Client: An exposed tryptophan sits on the β-sheet of my target, a DUF1579 domain-containing protein, among small nonpolar side chains and several lysines. I have a 91-residue minibinder for that surface.

The target sequence is: MAHTFLVQPGKWTLEGNWIERDSMPAEVKGRTLVGWSKDDYWFTMVTKLTFPNSDRDELTMAYKGRIDTDERQFTYVVDDSYLGKVEGEGIIGLDSIIQRYWVIGDKKMRTGFQTVYRRENNTYFLAGGIIAGQNLESTIEAILTRHPDS

The starting binder is: MRTLEEKIEEIKEIVMDWLDENGIDYEVDGNMIRLNNGPSFLYIDDEGELTLFVSKFSPYDFLKYAEVKALDEDGEVDEERILEALREVLG

The predicted pose of the binder on its target:
Amino acid sequence: MAHTFLVQPGKWTLEGNWIERDSMPAEVKGRTLVGWSKDDYWFTMVTKLTFPNSDRDELTMAYKGRIDTDERQFTYVVDDSYLGKVEGEGIIGLDSIIQRYWVIGDKKMRTGFQTVYRRENNTYFLAGGIIAGQNLESTIEAILTRHPDS
Amino acid sequence: MRTLEEKIEEIKEIVMDWLDENGIDYEVDGNMIRLNNGPSFLYIDDEGELTLFVSKFSPYDFLKYAEVKALDEDGEVDEERILEALREVLG
């Protein structure tokens, strides 16, 4: 069964929890828009996260990436409203897409990881985290659901 | 009185007219307008928000990103906001 998240254009909603060290989980909601170039080698993706029951600022991550010709590996850059300029890479597995990223020129030496696992054809479980040096700073767990286009 | 769907179609038309006037080739896929000069697209959601994603075919260039509420506080299409966003990101 082919993946639908990331590898096809589409709109996705995100609902879950953002969890920082020493803090109660905060509800997070979001959306992700995915687009692809005509030649199918380049993608753009923007994720917007809001925290409806918190005073946290909205987060925006604007991705541009390129997939290899075998459609198994990709690299990307991100303009992230929280982390700044980010580079990353990922591998498209049979039931998962797993990626890691690092913040360019970051004095806190932050890196991160994100996994999505297919639950159903249009539903993924997302889990990820941000690491600052040797400390796990925060995690996210969420459900991604594909929105029908209108 | 016009429906929200009719207003969204008007927003799409304003965007397409501007792209045509500026010589930018595009393809429409529902509410997504995919540009042919980069891995770029414009998206109009079901609430009338226009999102612009503009970049180049280069692994080192970052995505330019903007959002604009194409409907004003009265729920009417605000062409000037749309055009300003297009000029800022694509101009």
């Amino acid at each position: 069964m082919a993946h639908t998240f990331l590898v096809q254009p589409g709109k996705w909603t995100l609902e879950g929890n953002w969890i920082e060290r020493d803090s109660m989980p905060a509800e997070v909601k979001g959306r992700t828009l995915v687009g692809w170039s005509k030649d199918d080698y380049w993608f753009t993706m923007v994720t917007k996260l809001t925290f409806p029951n918190s005073d946290r600022d909205e987060l925006t991550m604007a991705y541009k990436g390129r997939i290899d010709t075998d459609e198994r590996q990709f690299t990307y850059v991100v303009d992230d409203s929280y982390l700044g300029k980010v580079e990353g890479e990922g591998i498209i597995g049979l039931d998962s897409i797993i990626q890691r990223y690092w913040v360019i020129g970051d004095k806190k030496m932050r890196t991160g990881f994100q996994t999505v696992y297919r639950r159903e054809n249009n539903t993924y479980f997302l889990a990820g985290g941000i690491i600052a040096g040797q400390n796990l700073e925060s995690t996210i767990e969420a459900i991604l659901t594909r929105h029908p286009d209108s | 009185m016009r429906t929200l769907e009719e207003k969204i179609e008007e927003i799409k038309e304003i965007v397409m007219d501007w792209l045509d006037e500026n010589g930018i080739d595009y393809e429409v896929d529902g509410n997504m307008i995919r540009l042919n000069n980069g891995p770029s697209f414009l998206y109009i959601d079901d609430e009338g928000e226009l999102t612009l994603f503009v970049s180049k075919f280069s692994p080192y260039d970052f995505l330019k990103y903007a959002e604009v509420k194409a409907l004003d506080e009265d729920g009417e299409v605000d062409e000037e906001r749309i055009l300003e966003a297009l000029r800022e990101v694509l101009g």

Consultant: All the structures and changes in binding discussed here come from computation, not experiment. In the starting model, the binder lays its own strands and loops across that sheet. Each step is compared with the baseline, meaning the best design so far.

Client: What does Asn36Asp do in the binder?

Consultant: It ranks about the same, so the baseline stays. The binder's loop residue Asn36 only grazes target Lys38, whereas aspartate forms a salt bridge with it. Exposed charge pairs often gain little, because both partners must give up contact with water, and that may apply here.

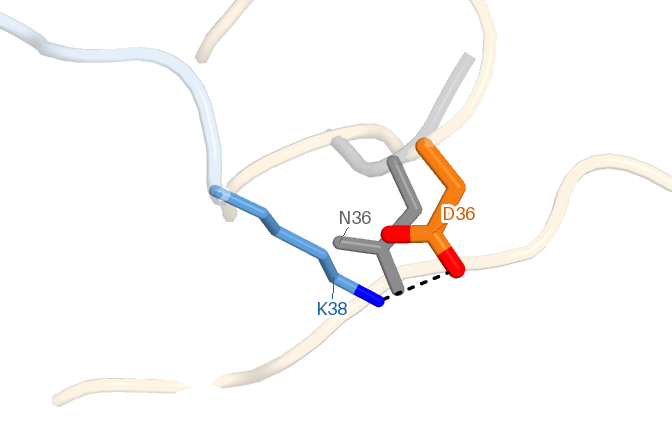
Asn36Asp near target Lys38, with the old side chain in gray, the new one in orange and the target residue in blue. Only one of the repeated predictions is pictured each time, with dashes for its possible hydrogen bonds; the text goes by what most predictions agree on, which may be fewer bonds.

Client: What about Asn37Asp, Glu47Asp and Phe62Trp together?

Consultant: That design ranks higher, and all three mutations enter the baseline. All lie in binder loops, and positions 37 and 47 have no lasting target contact before or after. Phe62 rests against target Val77, Val78, Asp79 and Lys85. Tryptophan keeps the valines and Lys85, and its backbone hydrogen-bonds to target Lys64.

Elsewhere, binder Asp45 gains a salt bridge with target Lys11, while some packing comes and goes. The larger ring may cover the valines better, but this step cannot assign credit to one mutation.

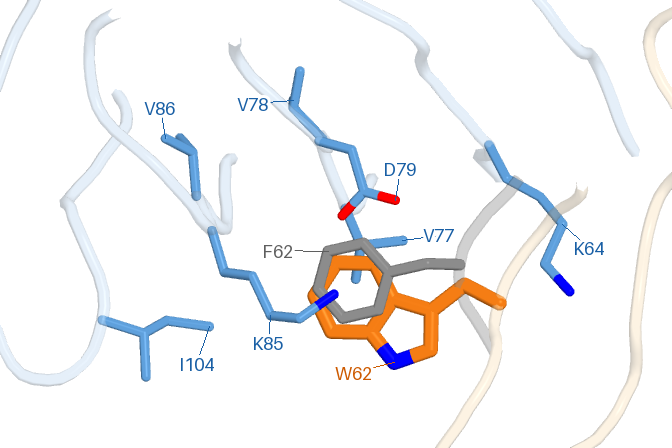
Phe62Trp with target Lys64, Val77, Val78, Asp79 and Lys85.

Client: How do Met32Ser, Pro39Gln and Thr51Tyr fare?

Consultant: The result is expected to be a far weaker binder and is set aside. In the baseline, the binder's strand residues Met32 and Thr51 touch target Gly10 and Leu33, respectively. Its loop residue Pro39 nestles against target Ser37, Phe43, Thr44 and the exposed tryptophan, Trp42.

The variant cannot be placed reliably on the target, so its contacts are unknown. Tyrosine might crowd the facing sheets, or glutamine might unsettle the loop, but either explanation is a guess.

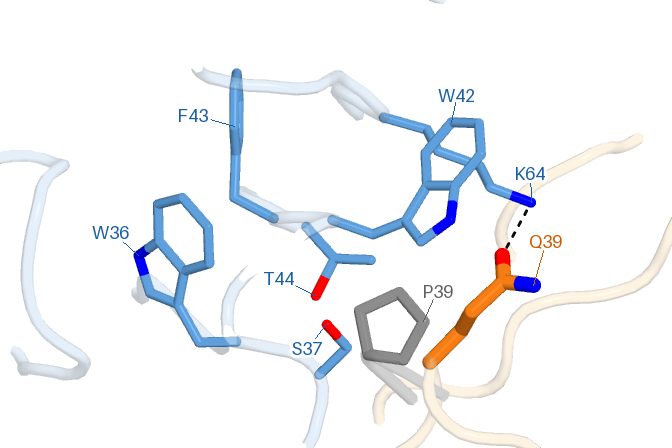
Pro39Gln with target Ser37, Trp42, Phe43 and Thr44.

Client: And Pro39Asn alone?

Consultant: It ranks lower, so proline stays. Asparagine hydrogen-bonds to the backbone of target Gly35, Ser37 and Trp42, and also to Thr44, but gives up proline's packing against Trp42 and Phe43. The new bonds may merely replace bonds to water, leaving the lost nonpolar contact uncompensated.

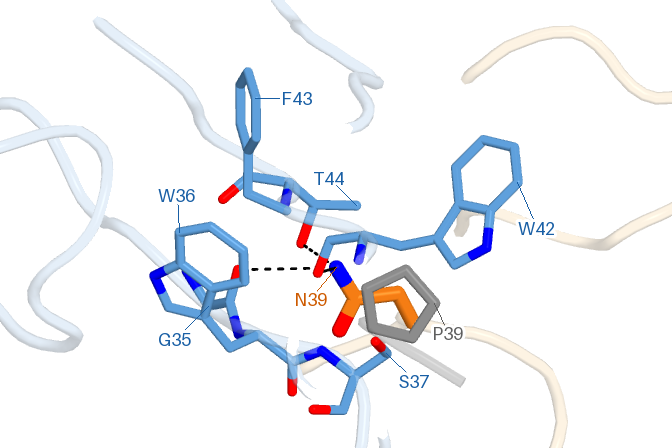
Pro39Asn with target Gly35, Trp36, Ser37, Trp42, Phe43 and Thr44.

Client: What happens with Glu67Tyr?

Consultant: This mutation is expected to hurt and is not kept. Glu67, on the binder's fifth strand, forms salt bridges with target Arg31 and Lys48. With tyrosine, the model finds no dependable arrangement of the complex. A neutral ring cannot replace that charge pairing, which suggests this basic patch prefers an acid.

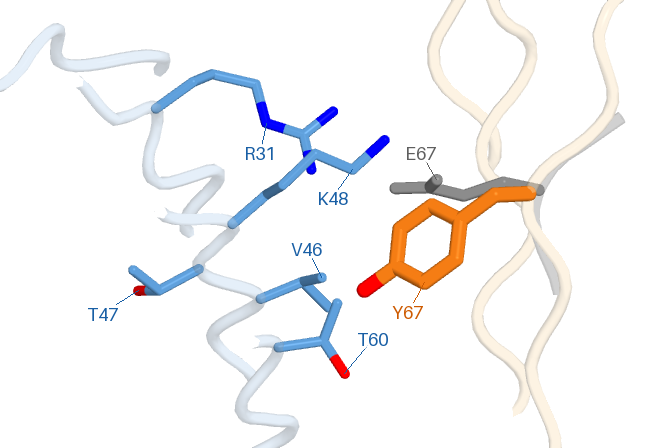
Glu67Tyr with target Arg31, Val46, Lys48 and Thr60.

Client: How does Pro39Tyr compare?

Consultant: It comes out roughly level, and the baseline is unchanged. Tyrosine keeps contact with target Ser37 and Trp42 but loses Phe43 and Thr44, while neighboring binder Gly38 gains a backbone hydrogen bond with target Lys38. Unlike asparagine, tyrosine still lies against the tryptophan, which may be why it is tolerated.

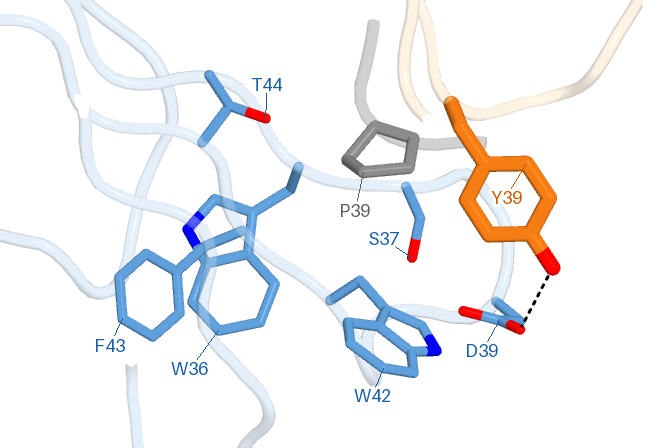
Pro39Tyr with target Ser37, Trp42, Phe43 and Thr44.

Client: What does Arg34Lys do?

Consultant: The ranking hardly moves, and arginine remains. On the binder's second strand, Arg34 only brushes target Trp36, and lysine finds no regular partner. The swap preserves the charge at a marginal contact, so there is probably little to gain or lose.

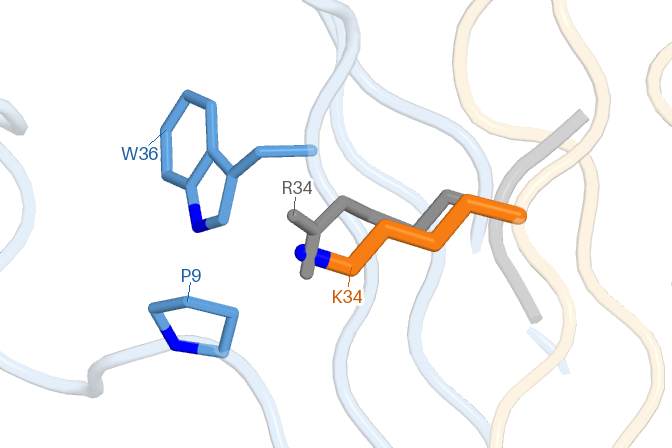
Arg34Lys with target Pro9 and Trp36.

Client: And Asn36Gln?

Consultant: No real change in binding is expected, so it is not adopted. In the current baseline, binder Asn36 lies against target Lys38 and hydrogen-bonds to it. The longer glutamine makes only glancing contact, which suggests that this hydrogen bond contributes little.

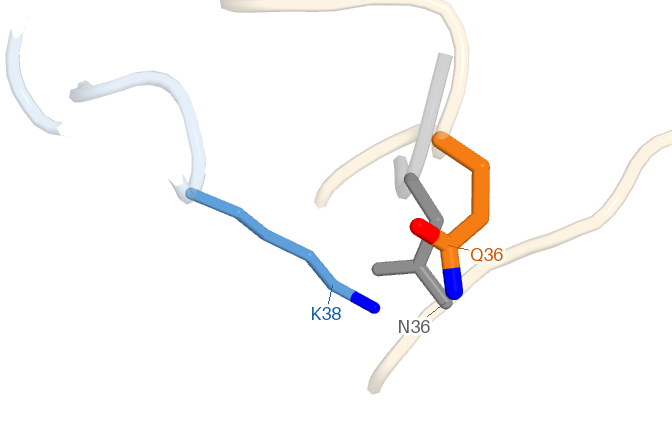
Asn36Gln beside target Lys38.

Client: What about Asn36Asp on the current baseline?

Consultant: This time it ranks higher and is carried forward. Aspartate gives up asparagine's contacts with target Lys38 and holds none of its own. However, binder Arg34 now leans on that lysine and binder Asp37 forms a backbone-to-backbone hydrogen bond with it, while binder Glu27 loses its packing there.

The benefit may be indirect, with the loop settling differently now that position 37 is also aspartate. A mutation that is neutral in one background can matter in another.

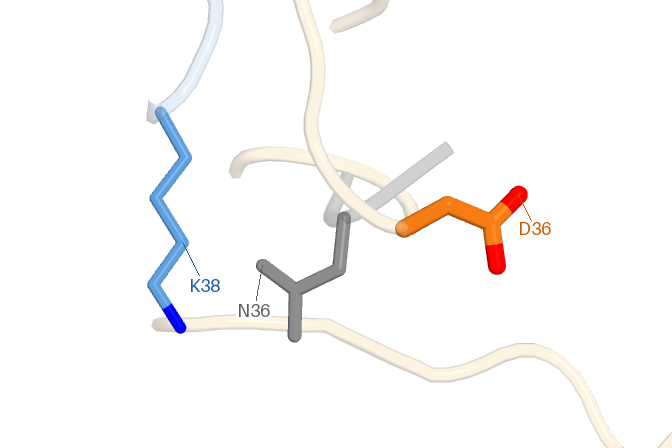
Asn36Asp beside target Lys38.

Client: How do Pro39Val, Asp45Pro and Glu49Ile do together?

Consultant: They rank far lower, and none is kept. Valine only skims target Gly35, Trp36 and Thr44, in the region where proline fits closely. Proline at 45, in the binder's third strand, removes the salt bridge to target Lys11. Isoleucine at loop position 49 removes those to target Arg31 and Lys48.

Proline also lacks the backbone hydrogen that strands use for pairing, so it may distort the binder's sheet. Any of these effects could contribute.

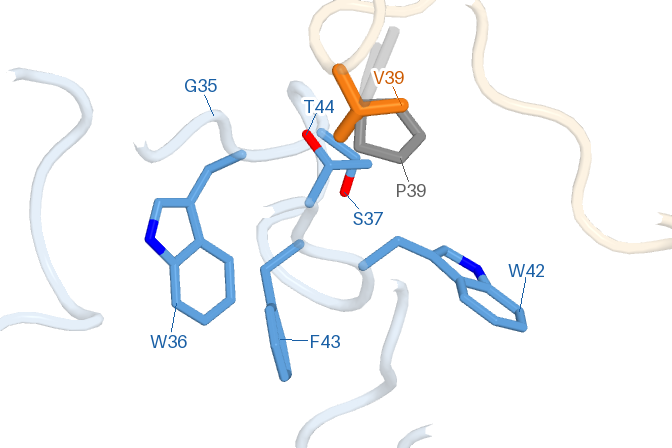
Pro39Val with target Gly35, Trp36, Trp42 and Thr44.

Client: What comes of Arg2Lys?

Consultant: A weaker binder is expected, so arginine stays. This position lies at the binder's amino terminus, where neither side chain keeps in touch with the target. The contacts of binder Arg34 and Asp37 with target Lys38 disappear, but nothing at the mutated position explains that or the lower ranking.

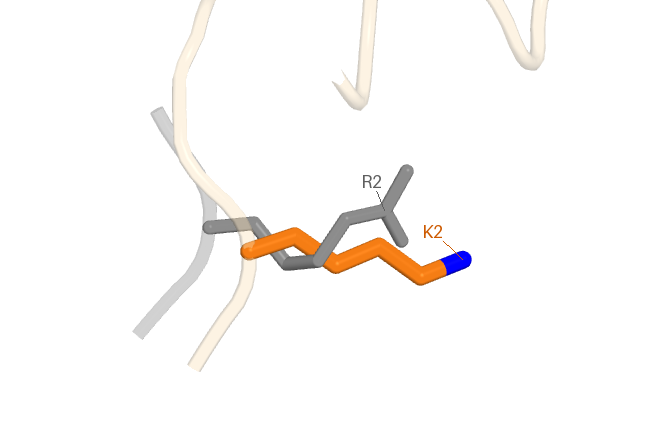
Arg2Lys, with no target residue near enough to be drawn.

Client: And Tyr43Trp?

Consultant: It ranks on a par with the baseline, which keeps tyrosine. On the binder's third strand, Tyr43 covers target Lys11 and Leu33, and tryptophan also reaches Gly10. Elsewhere, binder Asp36 gains a salt bridge with target Lys38, while binder Asp37 loses its backbone bond and Glu49 its salt bridges. Either aromatic ring seems adequate for this patch.

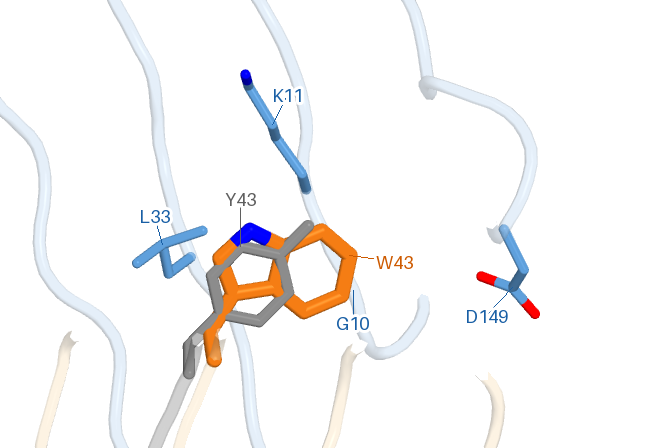
Tyr43Trp with target Gly10, Lys11, Leu33 and Asp149.

Client: What about Arg34Glu, Pro39Val and Trp62Asp?

Consultant: Together they are expected to hurt, and the baseline holds. Glutamate at 34 loses arginine's contact with target Lys38. Valine at 39 keeps proline's contacts this time, so its earlier poor fit may reflect the accompanying mutations.

Binder Trp62 covers target Val77, Val78, Lys85 and Ile104. Aspartate trades that packing for a salt bridge with Lys85 and sits near the like charge of target Asp79. This is a plausible cause, though the step does not isolate it.

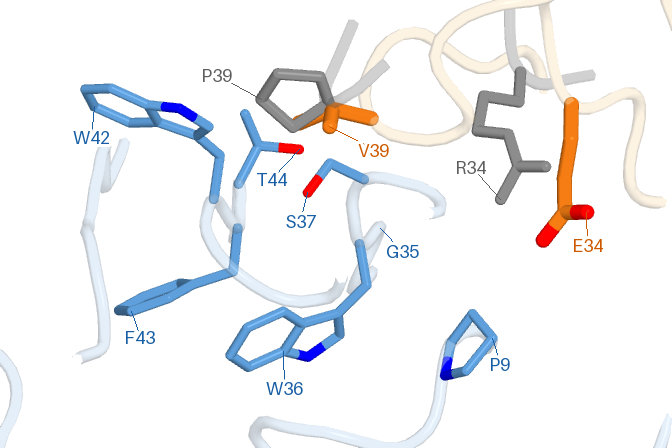
Pro39Val and Arg34Glu with target Pro9, Trp36, Ser37, Trp42 and Thr44.

Client: How do Phe41Gln, Gly48Asp and Trp62Phe compare?

Consultant: They leave the ranking about where it is and are not carried forward. On the binder's third strand, Phe41 touches target Leu33, Gly35 and Thr44, while glutamine keeps only Leu33. Loop position 48 has no persistent contact either way. Phenylalanine at 62 lies on target Val77, Val78, Asp79 and Lys85.

The binder also shifts, its Tyr43 gaining a hydrogen bond to target Lys11 and its Asp45 a salt bridge to target Lys48. Gains may offset losses, so the individual mutations need not be neutral.

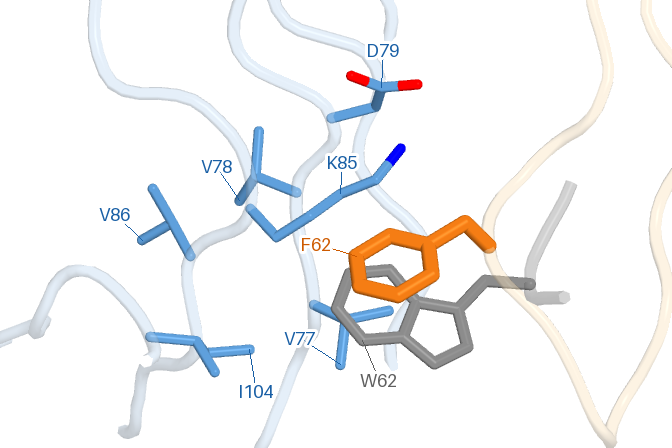
Trp62Phe with target Val77, Val78, Asp79, Lys85 and Ile104.

Client: What does Thr51Ser do?

Consultant: It ranks far higher and becomes the baseline. Thr51, on the binder's fourth strand, touches target Leu33, whereas serine, smaller by a methyl group, has no sustained target contact. Binder Phe53 now reaches Leu33, binder Phe41 adds target Val34, and the backbone of binder Ser58 hydrogen-bonds to target Lys64. The binder loses Glu49's salt bridges and Phe53's contact with target Thr44.

Removing the methyl may let the neighboring rings seat better, although these contact changes do not fully explain so large a gain.

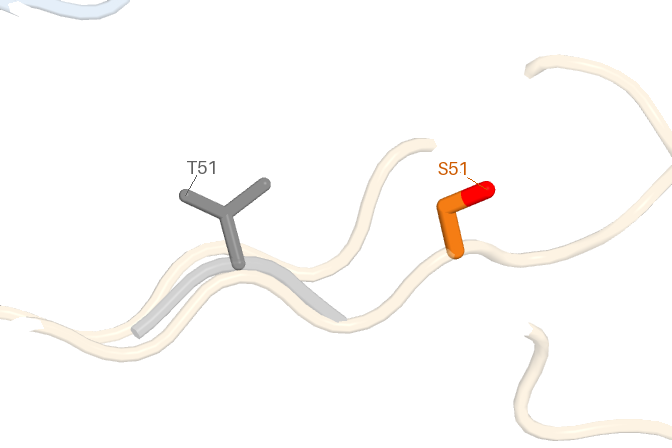
Thr51Ser, with the old binder laid onto the new pose and no target residue near enough to be drawn.

Client: Which design is best overall?

Consultant: The one carrying Asn36Asp, Asn37Asp, Glu47Asp, Thr51Ser and Phe62Trp. It is expected to be a far stronger binder than the starting design, and its interface is predicted with confidence.

Its sequence is: MRTLEEKIEEIKEIVMDWLDENGIDYEVDGNMIRLDDGPSFLYIDDDGELSLFVSKFSPYDWLKYAEVKALDEDGEVDEERILEALREVLG

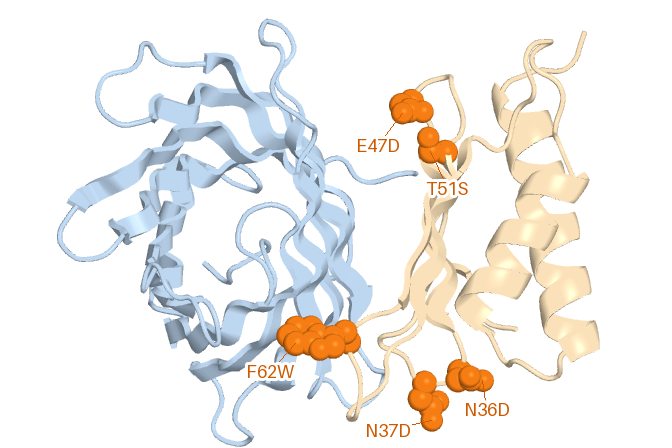
The whole final complex, with the target in pale blue, the binder in pale orange and the side chains that differ from the start as orange spheres.

Client: So what does this target want from a binder?

Consultant: The predictions favor an aromatic face, with binder Phe41, Tyr43 and Phe53 gathered around target Leu33 and a small serine beside them at 51. At binder position 39, they favor a side chain that rests on target Trp42: proline serves, tyrosine is tolerated and asparagine ranks lower. At 62, they favor an aromatic ring over target Val77 and Val78, while the backbone of the same loop hydrogen-bonds to target Lys64.

Around that center, the favored design sets acids against the target's basic residues, with binder Glu67 facing Arg31 and Lys48, and binder Asp45 facing Lys11 and Arg31. Aspartate at 36 is expected to help in this background, apparently indirectly.

The predictions argue against tyrosine at 67 and, for unclear reasons, lysine at 2. Tyrosine at 51, proline at 45 and aspartate at 62 also look best avoided, though each appears only alongside other mutations.